Engineer: The target is a DUF2487 domain-containing protein from Aneurinibacillus.

Target sequence: MRWKTEDMEQMIGMEEYVDTLVYPVCVLGTCWDINWVKQQLWLERVCGYVERQLTGRLFLFQPLSVISKKESSVKIACDFIAQNIYGLIDRFPHCLVVTNDSAMSTALMKKQINTYIVSAPPEEKTDSKTFLEKARHESDRLVKHCIALWL

Starting minibinder sequence: MTEEEKEELKKLAKKNAEAYFRLSNSDEILEEYKNDPERYELRIEAFVASRKSILRRHKKHLTEEQIEEVVKLAKEYLEEMLE

The predicted pose of the binder on its target:
């Protein structure tokens, strides 16, 4: 399930089955370049494949971009993410932040929020067959992580 | 286990399989089933783990053995719909 009205309509009468929130969080630098966009696209692609495989249990939330890697920026974003998750915990007893940044993951884990760190994006072009297949392989690892959360 | 309890488990299993199939992309499941057995097995592992966890939370009157039976039957119903 995604953040769309069509998906919310399909969920009517089945809300108890969709109990896992995935919150994509991309920590970007301030240097705007092609790698900046590529990191965001990689995270979105991986999470999109996971959502398609776990439809019927997983709700994919709107991505958050954090523009600075400074400790203060990560702390502010971590507090914001935690407040959003706290406001949703009664609806989604399983919450997972999927991020590209280890400092964000560490900060969230100190707040007892589960995280998953995606691998670095591959060298290939974002629309290439190899890039997409590598995103599917990374998504398989994330699916296994989700299975472990439910055990 | 009574016959009424067995029938309840069958109904619950069928409901779970039908809900999963309707909420999922059936073309992707069918493609995996026919052409990608490793990815299909991962999807089924996720389905099994997911449904056990949901049943433990929402059907607290069921034993672990009954939950295993519901999920086993649900997997069988799902695979019948793919054939």
């Amino acid at each position: 399930m995604r953040w769309k009205t069509e998906d919310m309509e399909q969920m009517i009468g089945m809300e108890e089955y969709v109990d896992t929130l995935v919150y994509p969080v991309c920590v970007l630098g301030t240097c705007w370049d092609i790698n900046w966009v590529k990191q965001q696209l990689w995270l979105e692609r991986v999470c999109g494949y996971v959502e398609r495989q776990l439809t019927g249990r997983l709700f994919l939330f709107q991505p958050l971009s954090v523009i600075s890697k400074k400790e203060s920026s990560v702390k502010i974003a971590c507090d914001f993410i935690a407040q959003n998750i706290y406001g949703l915990i009664d609806r989604f007893p399983h919450c997972l932040v999927v991020t590209n940044d280890s400092a964000m993951s560490t900060a969230l884990m100190k707040k007892q929020i589960n995280t998953y760190i995606v691998s670095a994006p591959p060298e290939e072009k974002t629309d290439s067959k190899t890039f997409l297949e590598k995103a599917r392989h990374e998504s398989d690892r994330l699916v296994k992580h989700c299975i472990a959360l439910w055990l | 286990m009574t016959e009424e309890e067995k029938e309840e488990l069958k109904k619950l299993a069928k409901k779970n399989a039908e809900a999963y199939f309707r909420l999922s992309n059936s073309d992707e499941i069918l493609e995996e089933y026919k052409n990608d057995p490793e990815r299909y097995e991962l999807r089924i592992e996720a389905f099994v783990a997911s449904r056990k966890s949901i049943l433990r939370r929402h059907k607290k009157h069921l034993t672990e053995e009954q939950i295993e039976e519901v999920v086993k039957l649900a997997k069988e119903y799902l695979e019948e719909m793919l054939e």

Analyst: All structures here are computed, and every verdict on binding is a prediction from a modeled interface score rather than a measurement.

Engineer: What does E32Q, in the binder's helix 2, do?

Analyst: It is superior by the score and becomes the baseline. The glutamate has no stable partner, whereas glutamine hydrogen bonds to target Q53. Binder E28 also gains packing on target R52 and a salt bridge to target R136, and binder R43 bonds to the R52 backbone. An amide both donates and accepts hydrogen bonds, which may suit Q53.

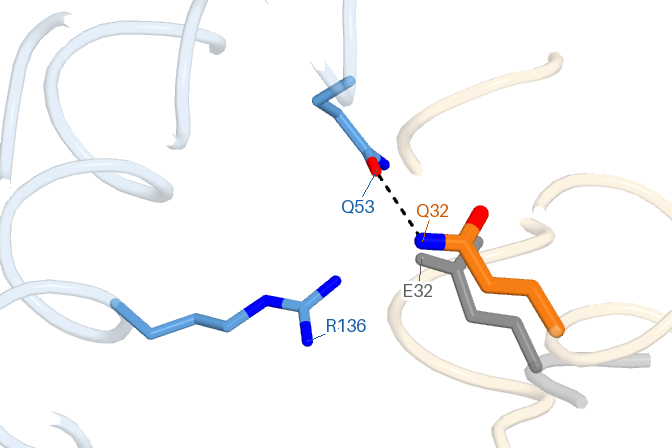
E32Q with target Q53 and R136, showing the old side chain in gray, the new one in orange and target residues in blue. Here and below, any dashes link polar atoms that lie close in one sampled model; some don't hold up in repeat predictions, and the text doesn't count them.

Engineer: And K59R, in a binder loop?

Analyst: The score is about level, so lysine stays. Neither side chain holds a contact with the target, and the positive charge is conserved.

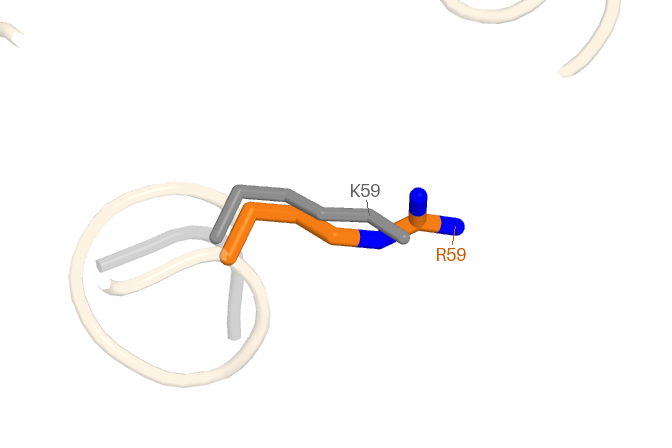
K59R, with no target residue near enough to draw.

Engineer: How about S24T/E28P/Q32F, in helix 2 and the loop before it?

Analyst: By the score, this variant is inferior. Threonine still rests against target T55 but loses serine's hydrogen bonds to it. Proline gives up the salt bridges to target R52 and R136, and phenylalanine touches target Q53 without hydrogen bonding. Binder R43 also loses a bond to Q53. The missing polar contacts probably matter, though no substitution can be singled out.

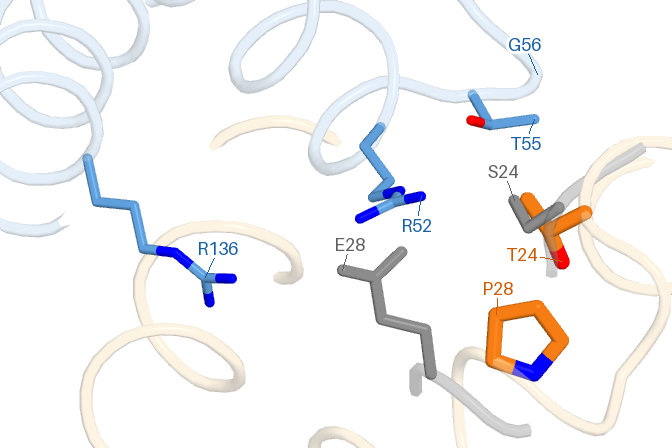
S24T and E28P with target R52, T55, G56 and R136.

Engineer: What happens with A46M/A49L/S50Y in helix 3?

Analyst: It is far inferior by the score. In the baseline, binder A46 sits against target I147, A49 grazes the surface nearby, and S50 hydrogen bonds to target R57 while touching target W150. The variant has no reliable modeled placement, so crowding by the three larger side chains is only an inference.

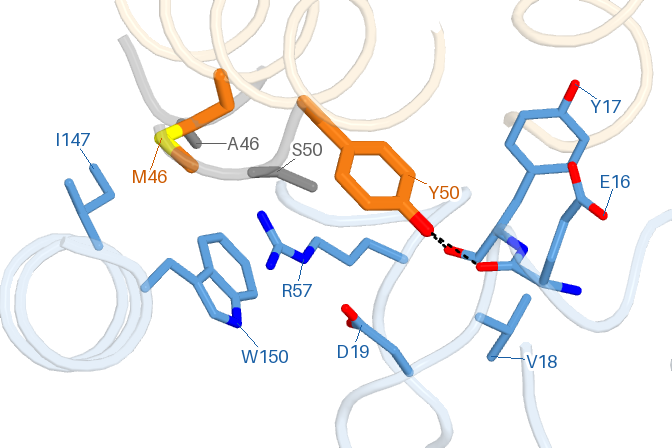
S50Y and A46M with target residues including R57, I147 and W150.

Engineer: And R39K/A46V/S53Q, along the same helix?

Analyst: That is also inferior by a wide margin. The original residues supply a salt bridge to target D140, packing on target I147 and a hydrogen bond to target R57, respectively. The new complex is too uncertain to read contacts from. Branched valine may fit poorly at position 46, but this variant does not isolate it.

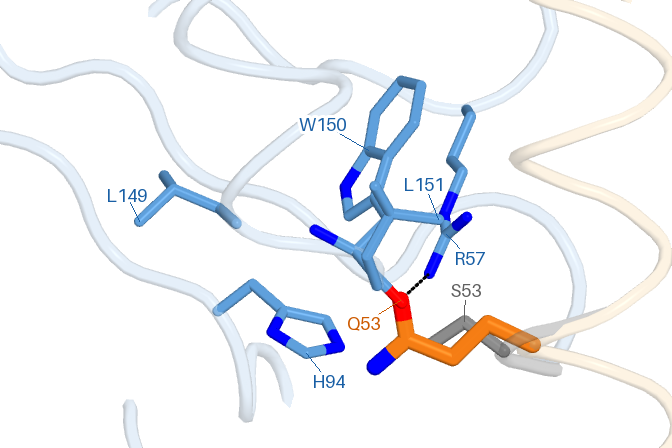
S53Q with target R57, H94, L149, W150 and L151.

Engineer: What about L42I/S53Q/I54D, also in helix 3?

Analyst: The score rates it inferior. Leucine covers target D140, V143 and K144, while isoleucine keeps only V143. Glutamine adds a hydrogen bond to target H94, but aspartate abandons the packing on target Y17 and R57 and merely brushes target E16, another acid. The lost hydrophobic coverage plausibly outweighs the added bond.

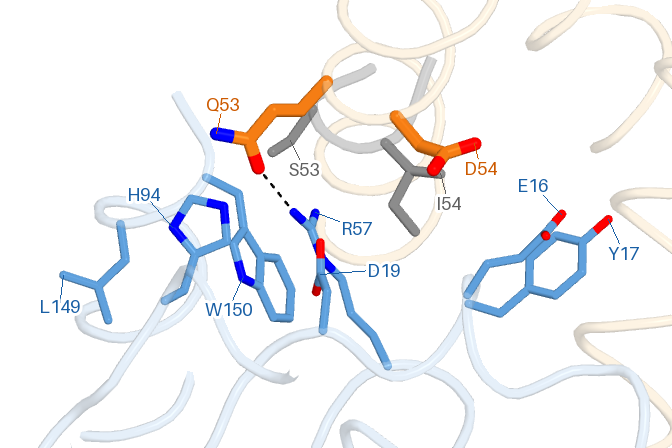
S53Q and I54D with target residues including E16, Y17, R57 and H94.

Engineer: How does R22H in helix 1 fare?

Analyst: It roughly ties with the baseline and is not kept. Both residues lie against target M14, and histidine adds packing and backbone-mediated hydrogen bonds with target Q10. Those extra contacts bring no clear predicted benefit.

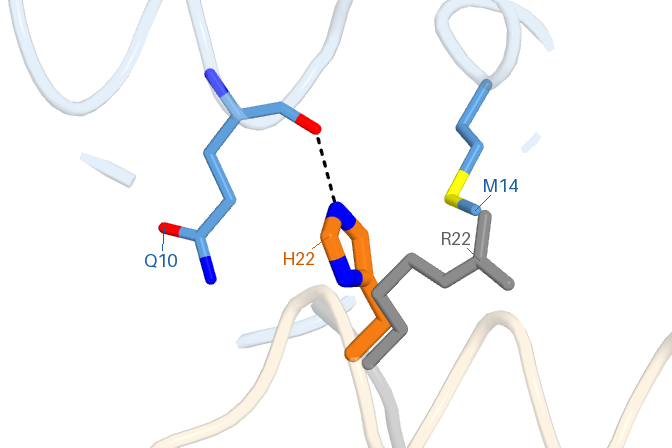
R22H with target Q10 and M14.

Engineer: What does A46M do alone?

Analyst: It is far inferior by the score. Alanine nestles against target I147, and with methionine the binder cannot be placed with confidence. Helix 3 probably lies too close to the target here to admit a long side chain. This substitution could account for the A46M/A49L/S50Y result, though that does not clear the other two.

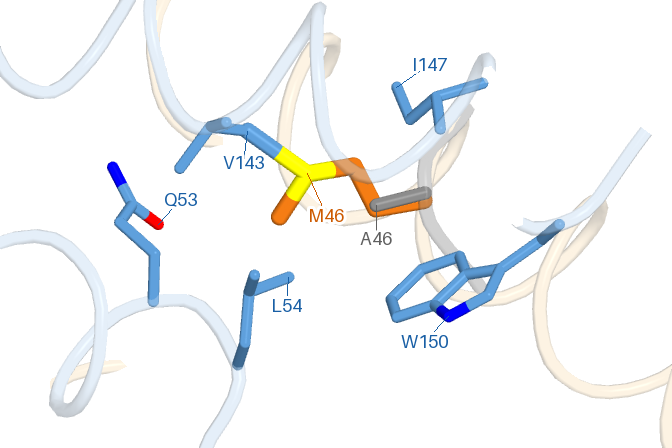
A46M with target Q53, L54, V143, I147 and W150.

Engineer: And R39Q in helix 3?

Analyst: The score is essentially unchanged, so arginine remains. Glutamine replaces the salt bridge to target D140 with a hydrogen bond, adds one to target Q53 and removes a positive charge beside target R136. Binder E28 loses its bridge to R136. The gains and losses may cancel.

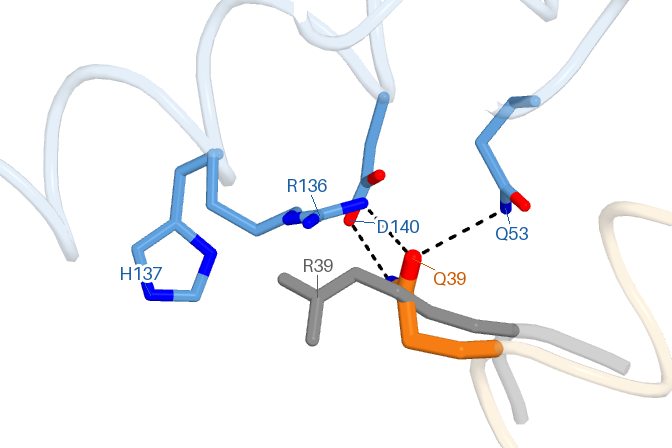
R39Q with target Q53, R136, H137 and D140.

Engineer: What comes of A19E/R39K/S50Q, across helices 1 and 3?

Analyst: This one is inferior by the score. Glutamate adds a hydrogen bond to target Y17, lysine keeps the bridge to target D140, and glutamine reaches target D19. However, binder L23, E28 and S53 lose contacts with target M1, R136 and W150, respectively. Larger residues at 19 and 50 may shift the binder, but the contacts do not settle the cause.

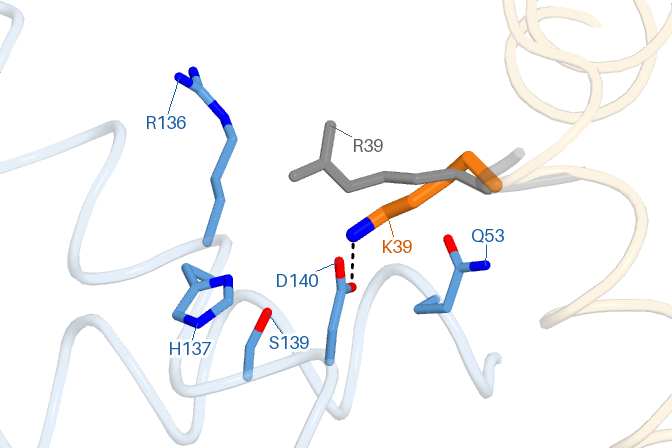
R39K with target Q53, R136, H137, S139 and D140.

Engineer: How about R51D, a charge reversal in helix 3?

Analyst: It is far superior by the score and joins E32Q in the baseline. Arginine leans on target Y17, whereas aspartate forms a salt bridge with target R57. Binder N16 gains a hydrogen bond to Y17, and binder F47 and A49 settle against target R57 and I147, respectively. Although binder S50 and S53 each lose a hydrogen bond to R57, giving that arginine an opposite charge seems to more than compensate.

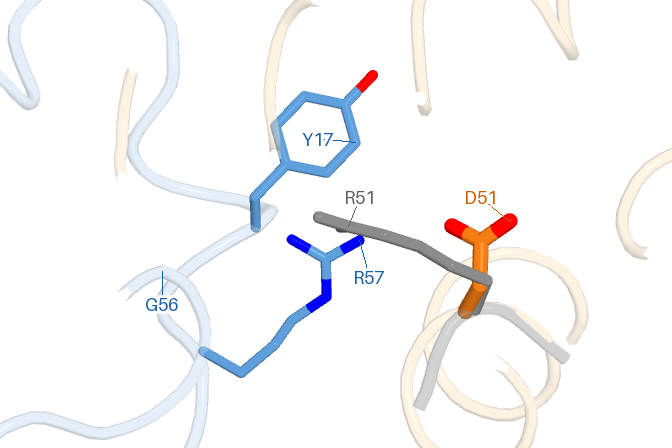
R51D with target Y17, G56 and R57.

Engineer: What does R22H do on this baseline?

Analyst: Again the score is comparable, and arginine stays. Either residue touches target M14 and hydrogen bonds to target Q10 through its own backbone, a bond that needs no particular side chain.

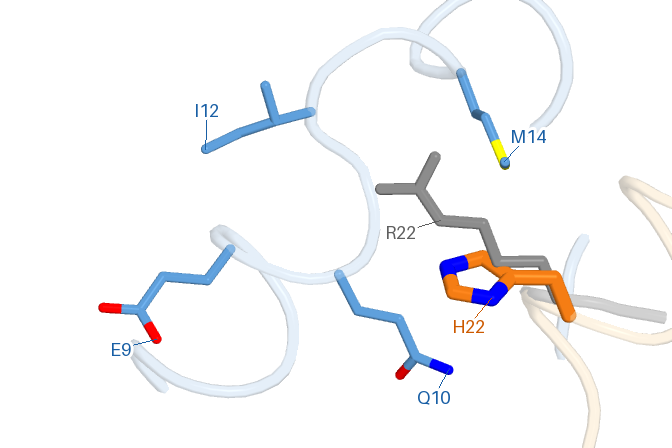
R22H with target E9, Q10, I12 and M14.

Engineer: And the combination K15Q/R22H/K59R?

Analyst: It scores on a par with the baseline, so none is carried forward. Position 15 in helix 1 only skims target Y17 either way, and position 59 remains without a lasting partner. Histidine engages target Q10 more fully, again with no evident gain.

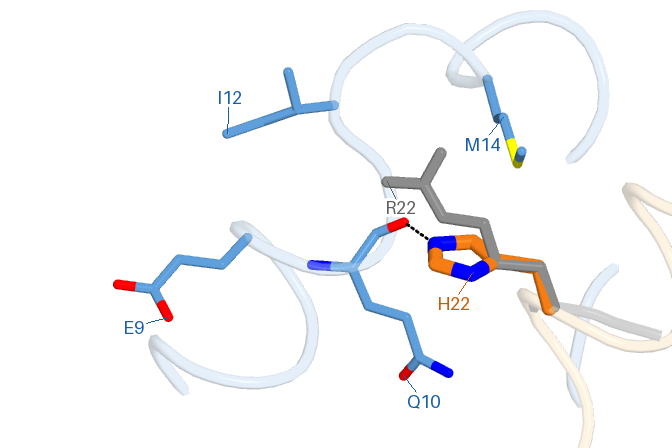
R22H within the combined variant, with target E9, Q10, I12 and M14.

Engineer: What about S50V in helix 3?

Analyst: By the score it is far inferior. Valine keeps the packing on target R57 and W150 but cannot make serine's hydrogen bond to R57, and it puts a nonpolar group against target D19. Binder S53 loses its bond to target H94, and binder L23 and A49 lose some packing. This charged patch appears to prefer a small hydroxyl to a branched hydrocarbon.

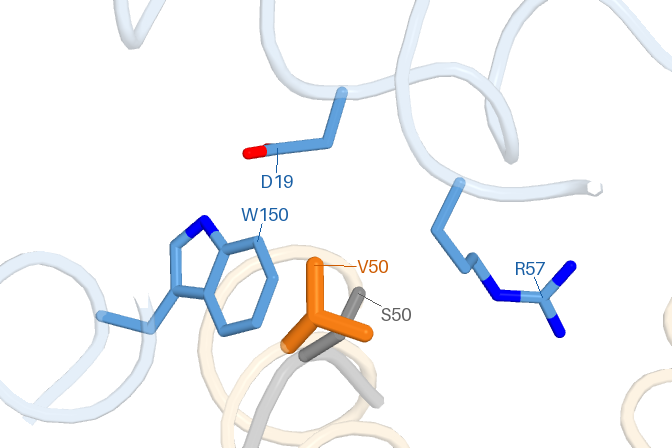
S50V with target D19, R57 and W150.

Engineer: How does K15Q do by itself?

Analyst: The score hardly moves, and the baseline stands. Lysine and glutamine both just graze target Y17, so the charge at this fringe position seems to matter little.

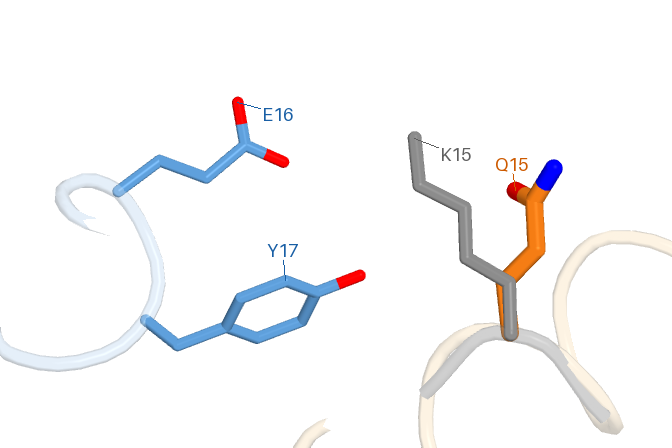
K15Q with target E16 and Y17.

Engineer: And I54L in helix 3?

Analyst: It is about equal by the score and is not adopted. Leucine lies against target Y17 and R57 as isoleucine does, suggesting that either hydrophobic shape serves here.

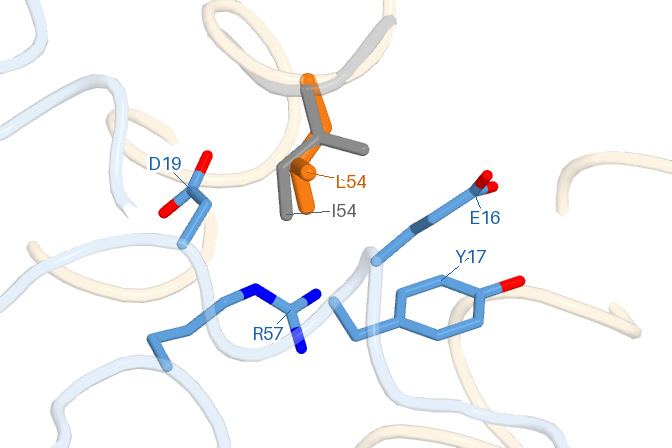
I54L with target E16, Y17, D19 and R57.

Engineer: What happens with N16F/Y20Q/Y33K, in helices 1 and 2?

Analyst: That variant is superior by the score, and all three enter the baseline. Phenylalanine trades asparagine's hydrogen bond to target Y17 for packing against that aromatic residue. Where tyrosine makes only glancing contact, glutamine hydrogen bonds to target R57 and the backbone of target T55. Position 33 has no persistent contact before or after. Binder R39 gains a salt bridge to target E133, while binder L23, E28 and H58 lose some packing. The helix 1 changes are the likelier contributors, but none is tested alone.

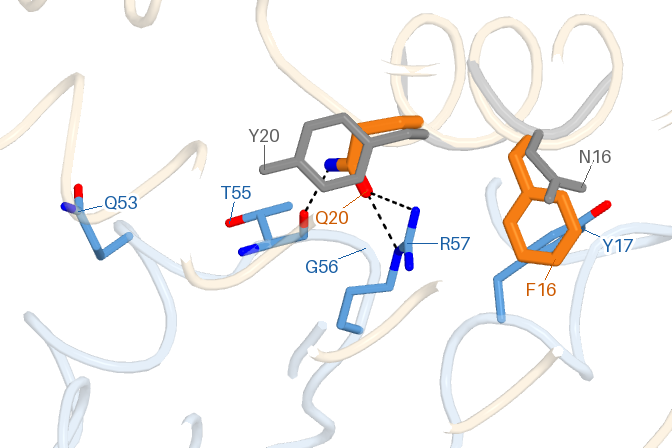
Y20Q and N16F with target Y17, Q53, T55, G56 and R57.

Engineer: Which design is best overall?

Analyst: The one carrying N16F/Y20Q/E32Q/Y33K/R51D. It is far superior to the start by the score, and its interface is predicted with confidence.

Final sequence: MTEEEKEELKKLAKKFAEAQFRLSNSDEILEQKKNDPERYELRIEAFVASDKSILRRHKKHLTEEQIEEVVKLAKEYLEEMLE

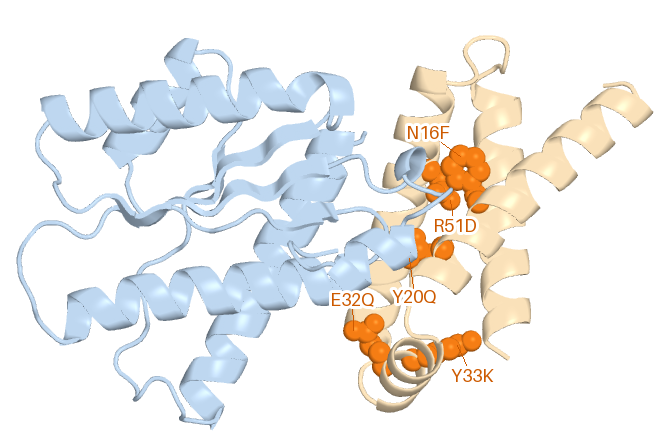
The whole final complex, with the target in pale blue, the binder in pale orange and side chains that differ from the start as orange spheres.

Engineer: So what does this target want from a binder?

Analyst: The predictions favor complementary polar groups around target R57: an aspartate at binder position 51 and a small, hydrogen-bonding serine at 50. They also favor glutamine at 32 facing target Q53 and, as part of a combined change, glutamine at 20 with phenylalanine at 16.

The modeled packing comes from binder L23 around target M14, binder L42 on target V143 and its neighbors, and the alanines at 46 and 49 against target I147. Isoleucine or leucine at 54 suits target Y17. Position 39 accepts arginine or glutamine opposite target D140, and the substitutions tried at 15, 22 and 59 make little difference.

The predictions most clearly disfavor added bulk at 46 and valine at 50. On the less direct evidence of combined variants, they also argue against larger residues at 50, an acid at 54, and stripping the polar contacts from 24, 28 and 32.